# Mutating a minibinder against a DUF2007 protein

The target was a DUF2007 domain-containing protein from Bacteroidota.

Target sequence: MTDNSKWVCIFKSNNKFEAEIVKGHLEAEGISCVMLNKQDSSYLNFGYVELHVQREMSEQAKQIIDNTKSE

Starting binder: SSLMAKMAAFNAEIRRNRDDLFEGLKKRVRDNGYTLSDSDLEKILNLWLDFFRRQFRENAGSASPAEMMDLAINIFEDGFIMDFVRGFLARQ

Predicted starting complex, target first:
């Protein structure tokens, strides 16, 4: 295994519904997005709901998220 | 393809990667100053893999089995697996 990752976490939230909305916006723009719910284990003491995209899509994803917030 | 077929394919990805992940866990645990039995390491790895089975089930329309396995390996290499190690030890 190597340290070179093709996935980047581009969004974190305590609120699963917020993350689902953002994931929907990314996918509507053609960006594949994986939601990791780190709150979904009794062995984890703390965690966020995280959105991960492929590295080459990370800047486009961040722009879409920023545009959604700016109204 | 059905969710059942996608889950079977992800389990096949798990089988293909399990030995490497186990050896990686063993090394990482040792490098962090812990000594754990192979039996405990197997339990921890199963908790880790069960977590990713649940994540894949929730993301099967967005990621292929191979893509989800790549993500699981990435997060393993970032050290997230040590949260499972610490959680397991806290419950002993």
């Amino acid at each position: 295994m190597t340290d070179n990752s093709k996935w980047v976490c581009i969004f974190k939230s305590n609120n699963k519904f917020e993350a689902e909305i953002v994931k929907g916006h990314l996918e509507a723009e053609g960006i594949s997005c994986v939601m990791l719910n780190k709150q979904d284990s009794s062995y984890l003491n703390f965690g966020y709901v995280e959105l991960h995209v492929q590295r080459e899509m990370s800047e486009q994803a961040k722009q879409i998220i920023d545009n959604t917030k700016s109204e | 393809s059905s969710l059942m077929a996608k889950m079977a394919a992800f389990n096949a990805e798990i089988r293909r990667n399990r030995d490497d992940l186990f050896e990686g866990l063993k090394k990482r645990v040792r490098d962090n100053g812990y000594t754990l039995s192979d039996s405990d390491l197997e339990k921890i790895l199963n908790l880790w893999l069960d977590f990713f089975r649940r994540q894949f089930r929730e993301n099967a329309g967005s990621a292929s089995p191979a893509e989800m396995m790549d993500l699981a390996i990435n997060i393993f290499e970032d050290g997230f697996i040590m949260d499972f190690v610490r959680g397991f030890l806290a419950r002993q």

The structures and binding effects described here, however plausible, were computed rather than measured.

## Trial 1: Q55H/G87M

The binder's Q55, in helix 2, rested against target L36 and hydrogen-bonded to D40 and the N37 backbone. G87, in helix 4, only grazed target Y43. For the Q55H/G87M variant, predicted affinity declined, so the starting design remained the baseline.

H55 kept the L36 and N37 contacts but lost the D40 bond, while M87 reached target Y43, L44 and F46. The lost bond may have outweighed the added packing, though either mutation could have been responsible.

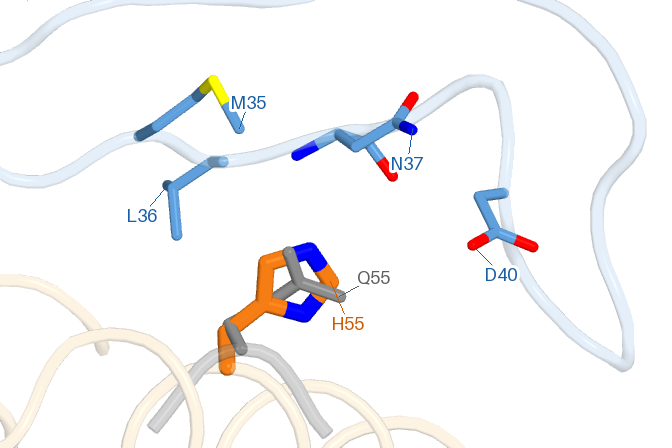
Q55H, with the old side chain in gray, the new one in orange, and target M35, L36, N37 and D40 in blue. Dashes in these pictures mark polar contacts in a single prediction; the text follows the consensus of the predictions, so the two can differ.

## Trial 2: L71I

L71, in binder helix 3, sat against target W7, V34, L36 and H52. Given L71I, binding was expected to be essentially unaltered, and the baseline stood.

Isoleucine retained W7 and V34 but no longer reached L36 or H52, suggesting that this largely hydrophobic patch could tolerate a reshaped aliphatic side chain.

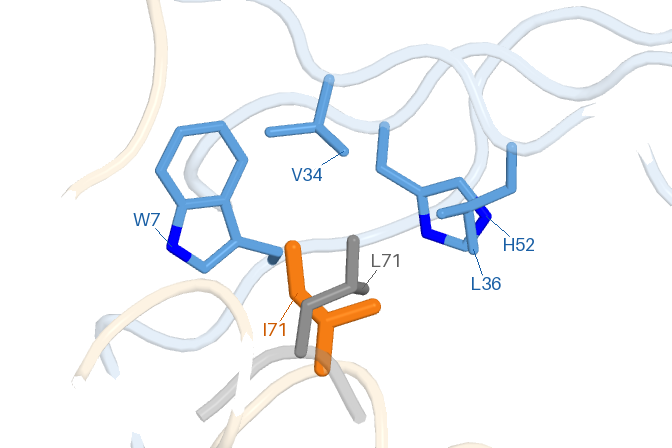
L71I with target W7, V34, L36 and H52.

## Trial 3: F80E/R91Y

In binder helix 4, F80 lay against target K38 and L44, while R91 touched target Y43 and hydrogen-bonded to the S42 backbone. Carrying F80E/R91Y, the binder formed a predicted interaction that roughly matched the baseline's. Neither mutation was kept.

E80 made a salt bridge with K38 and a hydrogen bond to Y43, but approached the target's negative E50. Y91 lost the arginine's contacts. Gains and losses may have cancelled.

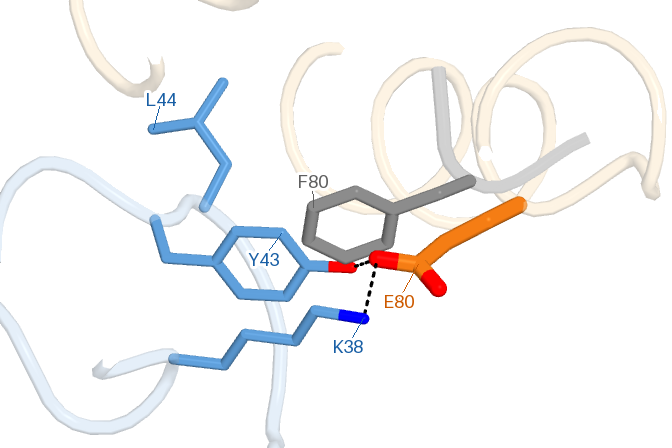
F80E with target K38, Y43 and L44.

## Trial 4: R54M

R54, in binder helix 2, formed a salt bridge with target D40 and hydrogen-bonded to its backbone. For the R54M variant, computed affinity fell, and arginine stayed.

Methionine scarcely reached D40. It is long and flexible but lacks arginine's charge and hydrogen-bond donors, which probably explained the decline.

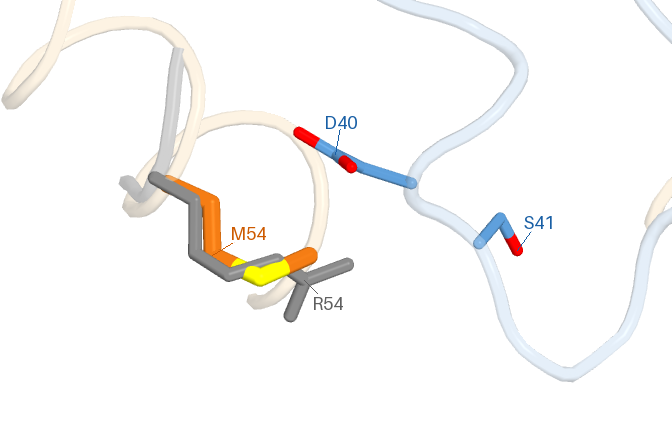
R54M with target D40 and S41.

## Trial 5: A63G

A63, in the loop between binder helices 2 and 3, only brushed target V34. Given A63G, the model expected diminished binding, so the mutation was dropped.

Glycine made no lasting target contact, although binder E58 gained a salt bridge with target K16. The contacts explained little here; glycine may have made the loop too flexible.

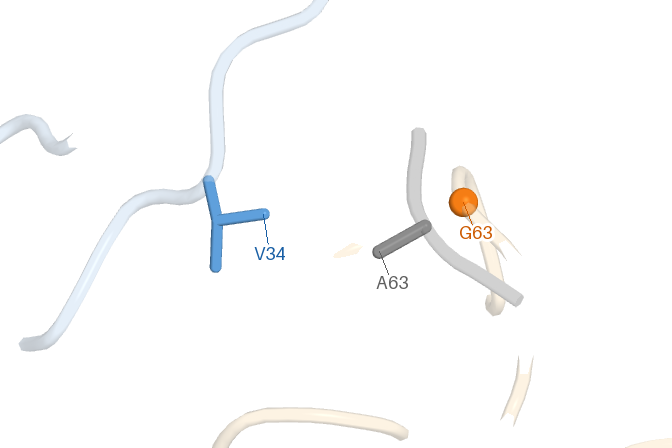
A63G with target V34.

## Trial 6: Q55E

Binder Q55, which touched target L36 and hydrogen-bonded to N37 and D40, was now mutated alone. Carrying Q55E, the binder formed a weaker modelled interaction than the baseline, and glutamine remained.

Like histidine, glutamate preserved the L36 and N37 backbone contacts but lost the D40 bond. Swapping an amide that can donate hydrogen bonds for a carboxylate probably suited this acidic neighbor poorly.

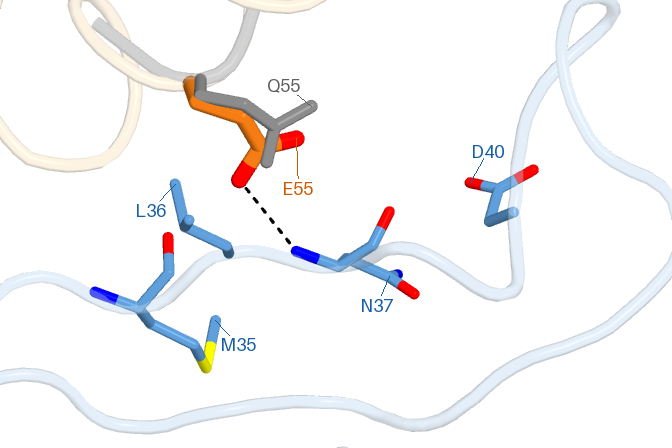
Q55E with target M35, L36, N37 and D40.

## Trial 7: F80R/R91K

Binder F80 contacted target K38 and L44, and binder R91 engaged target S42 and Y43. For the F80R/R91K variant, predicted affinity declined sharply, and the pair was discarded.

K91 reproduced the arginine's contacts. R80 gained a salt bridge with target E50, but lost the phenylalanine's packing and placed a positive charge beside K38. That made position 80 the likelier cause, though it was not tested alone.

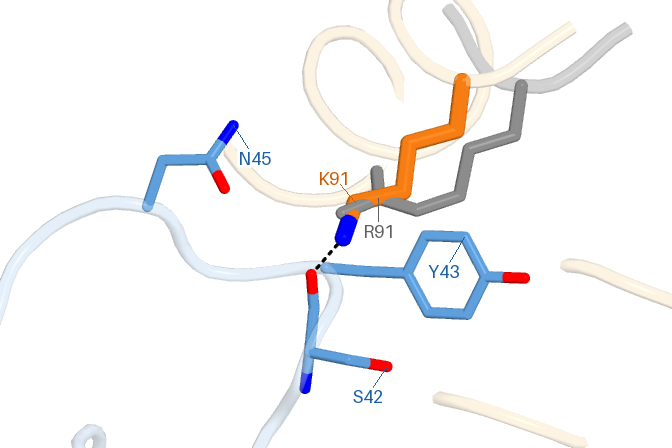
R91K with target S42, Y43 and N45.

## Trial 8: R54Y

Binder R54 held target D40 through both its charge and a hydrogen bond to the backbone. Given R54Y, expected binding was greatly diminished, leaving the baseline unchanged.

Tyrosine lay against D40 but made neither polar interaction. As with methionine, their loss was the likely problem, though the contacts did not explain the larger drop.

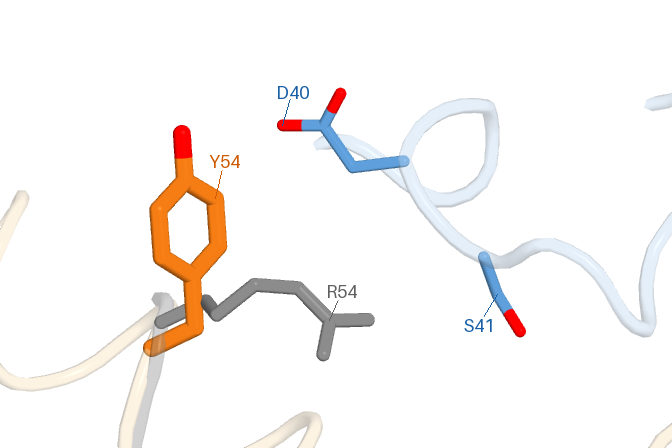
R54Y with target D40 and S41.

## Trial 9: W48F

W48, in binder helix 2, had no consistent contact with the target. Carrying W48F, the binder was predicted to interact more strongly, and this variant became the baseline.

Phenylalanine did not engage the target either, so contacts offered no explanation. The smaller ring might have fitted better among the binder's own helices.

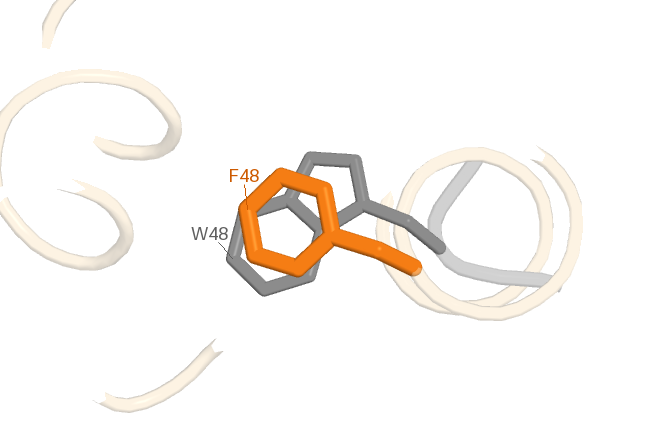
W48F, with no target residue near enough to be drawn.

## Trial 10: I75E

I75, in binder helix 3, leaned on L36 in a target strand. For the I75E variant, computed affinity improved, and the mutation joined W48F in the baseline.

Glutamate still touched L36 and added a salt bridge with target K38, while binder N74 gained a hydrogen bond to target S5. These gains apparently outweighed any repulsion from the target's nearby E50.

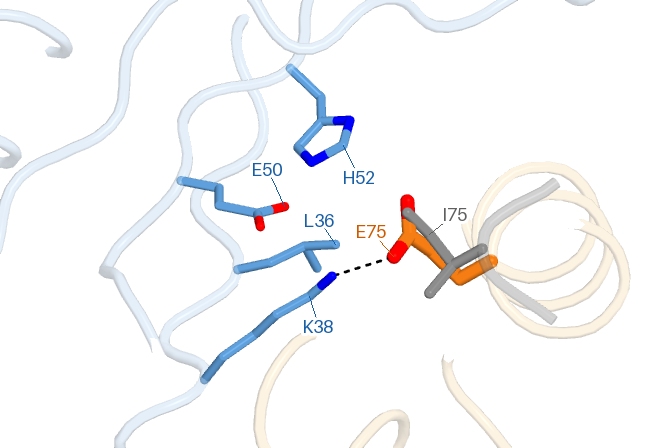
I75E with target L36, K38, E50 and H52.

## Trial 11: E75A

The binder's new E75, which contacted target L36 and K38, was shortened to alanine. Given E75A, the model expected weaker binding, so glutamate was retained.

Alanine lost both the packing and the salt bridge. Hydrogen bonds from binder E67 to target W7 and Q54, and from binder N74 to target S5, also disappeared. The result supported a role for glutamate's reach and charge without separating the two.

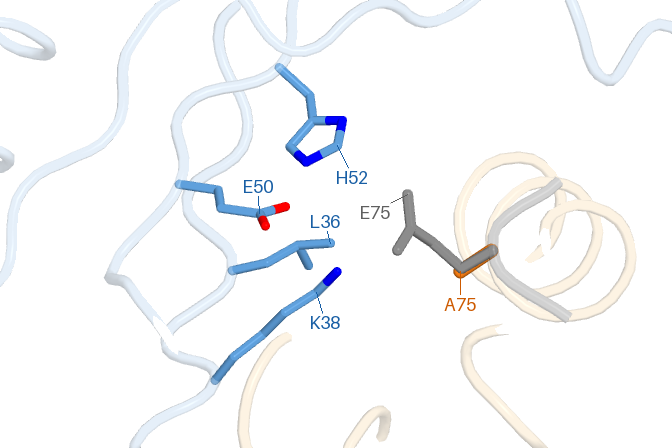
E75A with target L36, K38, E50 and H52.

## Trial 12: L71F/G87I

Binder L71 occupied the patch formed by target W7, V34, L36 and H52, while binder G87 hardly met target Y43. Carrying L71F/G87I, the binder formed a far weaker predicted interaction than the baseline. Both mutations were dropped.

F71 kept the same partners and I87 contacted target Y43 and L44. However, binder F51 traded target N37 and K38 for L36, and binder S62 lost its bond to the target's C33 backbone. Extra bulk at either position may have disturbed the fit.

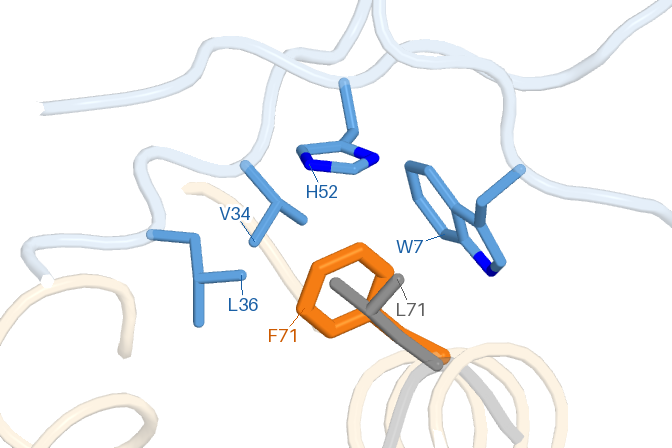
L71F with target W7, V34, L36 and H52.

## Trial 13: R91Q

R91, near the binder's C-terminus, touched target Y43 and hydrogen-bonded to the S42 backbone. For the R91Q variant, modelled affinity held about steady, and the baseline kept arginine.

Glutamine made the same contacts, suggesting that they did not need a positive charge.

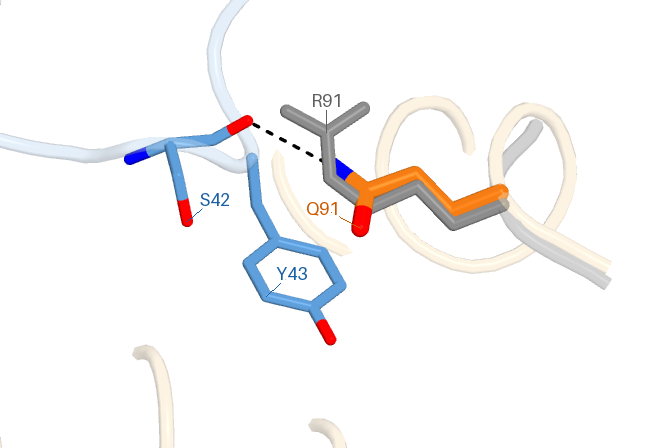
R91Q with target S42 and Y43.

## Trial 14: L47H/L71M

L47, in binder helix 2, rested on target Y43, while binder L71 covered target W7, V34, L36 and H52. Given L47H/L71M, expected binding was little altered, and neither mutation was carried forward.

H47 kept the Y43 contact and added a hydrogen bond to it, with no evident net benefit. M71 preserved all of leucine's partners, consistent with a flexible hydrophobic chain adapting to the patch.

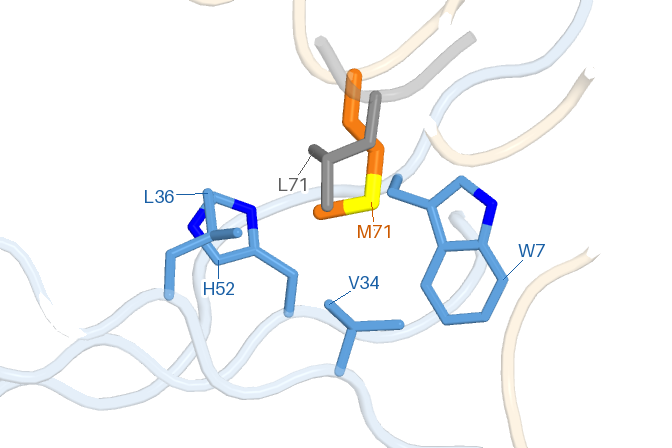
L71M with target W7, V34, L36 and H52.

## Trial 15: F88N

F88, in binder helix 4, lay against target Y43. Carrying F88N, the binder formed a computed interaction about as strong as the baseline's, and the mutation was not adopted.

Asparagine made no persistent target contact, and binder E67 lost its packing against target W7. The aromatic contact with Y43 therefore seemed dispensable.

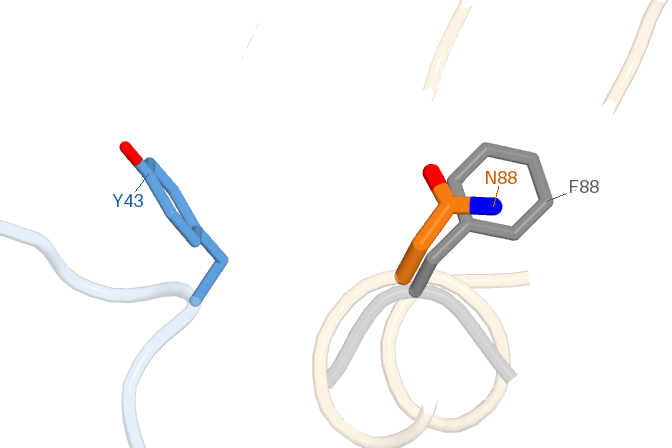
F88N with target Y43.

## Trial 16: N74Q/F88Y

N74, in binder helix 3, hydrogen-bonded to target S5, and binder F88 touched target Y43. For the N74Q/F88Y variant, predicted affinity improved, and both mutations were kept.

Q74 settled against target S5 and W7 and hydrogen-bonded to the K6 and W7 backbone, while Y88 only skimmed Y43. Glutamine's extra methylene plausibly brought its amide within reach of that backbone, but neither mutation was tested alone, so the gain belonged to the pair.

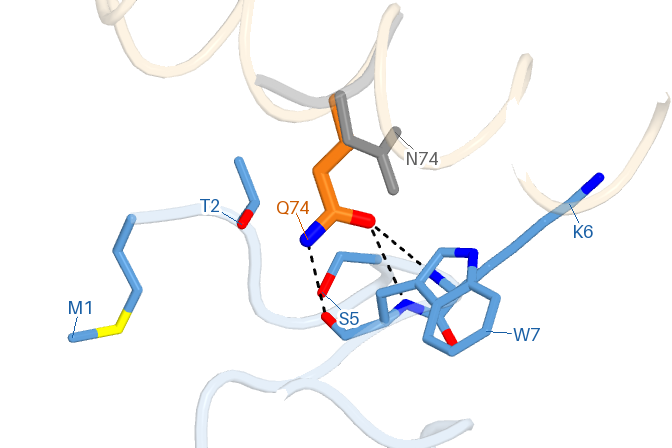
N74Q with target residues including S5, K6 and W7.

## The final design: W48F/N74Q/I75E/F88Y

The best design combined these mutations and was predicted to bind far better than the starting one.

Final binder: SSLMAKMAAFNAEIRRNRDDLFEGLKKRVRDNGYTLSDSDLEKILNLFLDFFRRQFRENAGSASPAEMMDLAIQEFEDGFIMDFVRGYLARQ

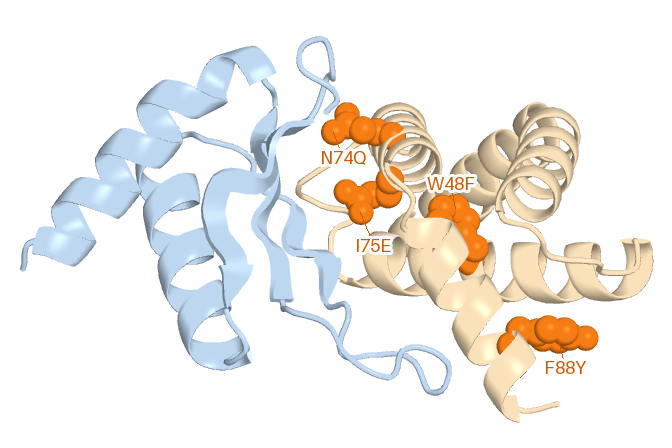
The final complex, with the target in pale blue, the binder in pale orange and the mutated side chains as orange spheres.

## What this target wants from a binder

The predictions favored hydrophobic cover over target W7, V34 and L36, supplied by binder F52, M68 and L71, with binder F51 and F80 against target K38 and L44. Medium-sized, nonaromatic side chains suited position 71.

Around that core, they favored specific polar partners: arginine at binder position 54 for target D40, glutamine at 55 along the target's N37 backbone, and glutamate at 75 for target K38. The reasons at 54 and 55 remained tentative, since the final model kept their bonds to the target backbone but not those to the D40 side chain. Binder N59 and S62 added hydrogen bonds but were never varied.

Glutamine at 74 was favored together with tyrosine at 88, as was phenylalanine at 48, away from the interface. Binder positions 47, 88 and 91, near target Y43, appeared more forgiving.

The predictions argued against methionine or tyrosine at 54, histidine or glutamate at 55, glycine at 63 and alanine at 75. On the evidence of paired mutations only, they also suggested avoiding a positive charge at 80, an aromatic ring at 71 and a bulky side chain at 87.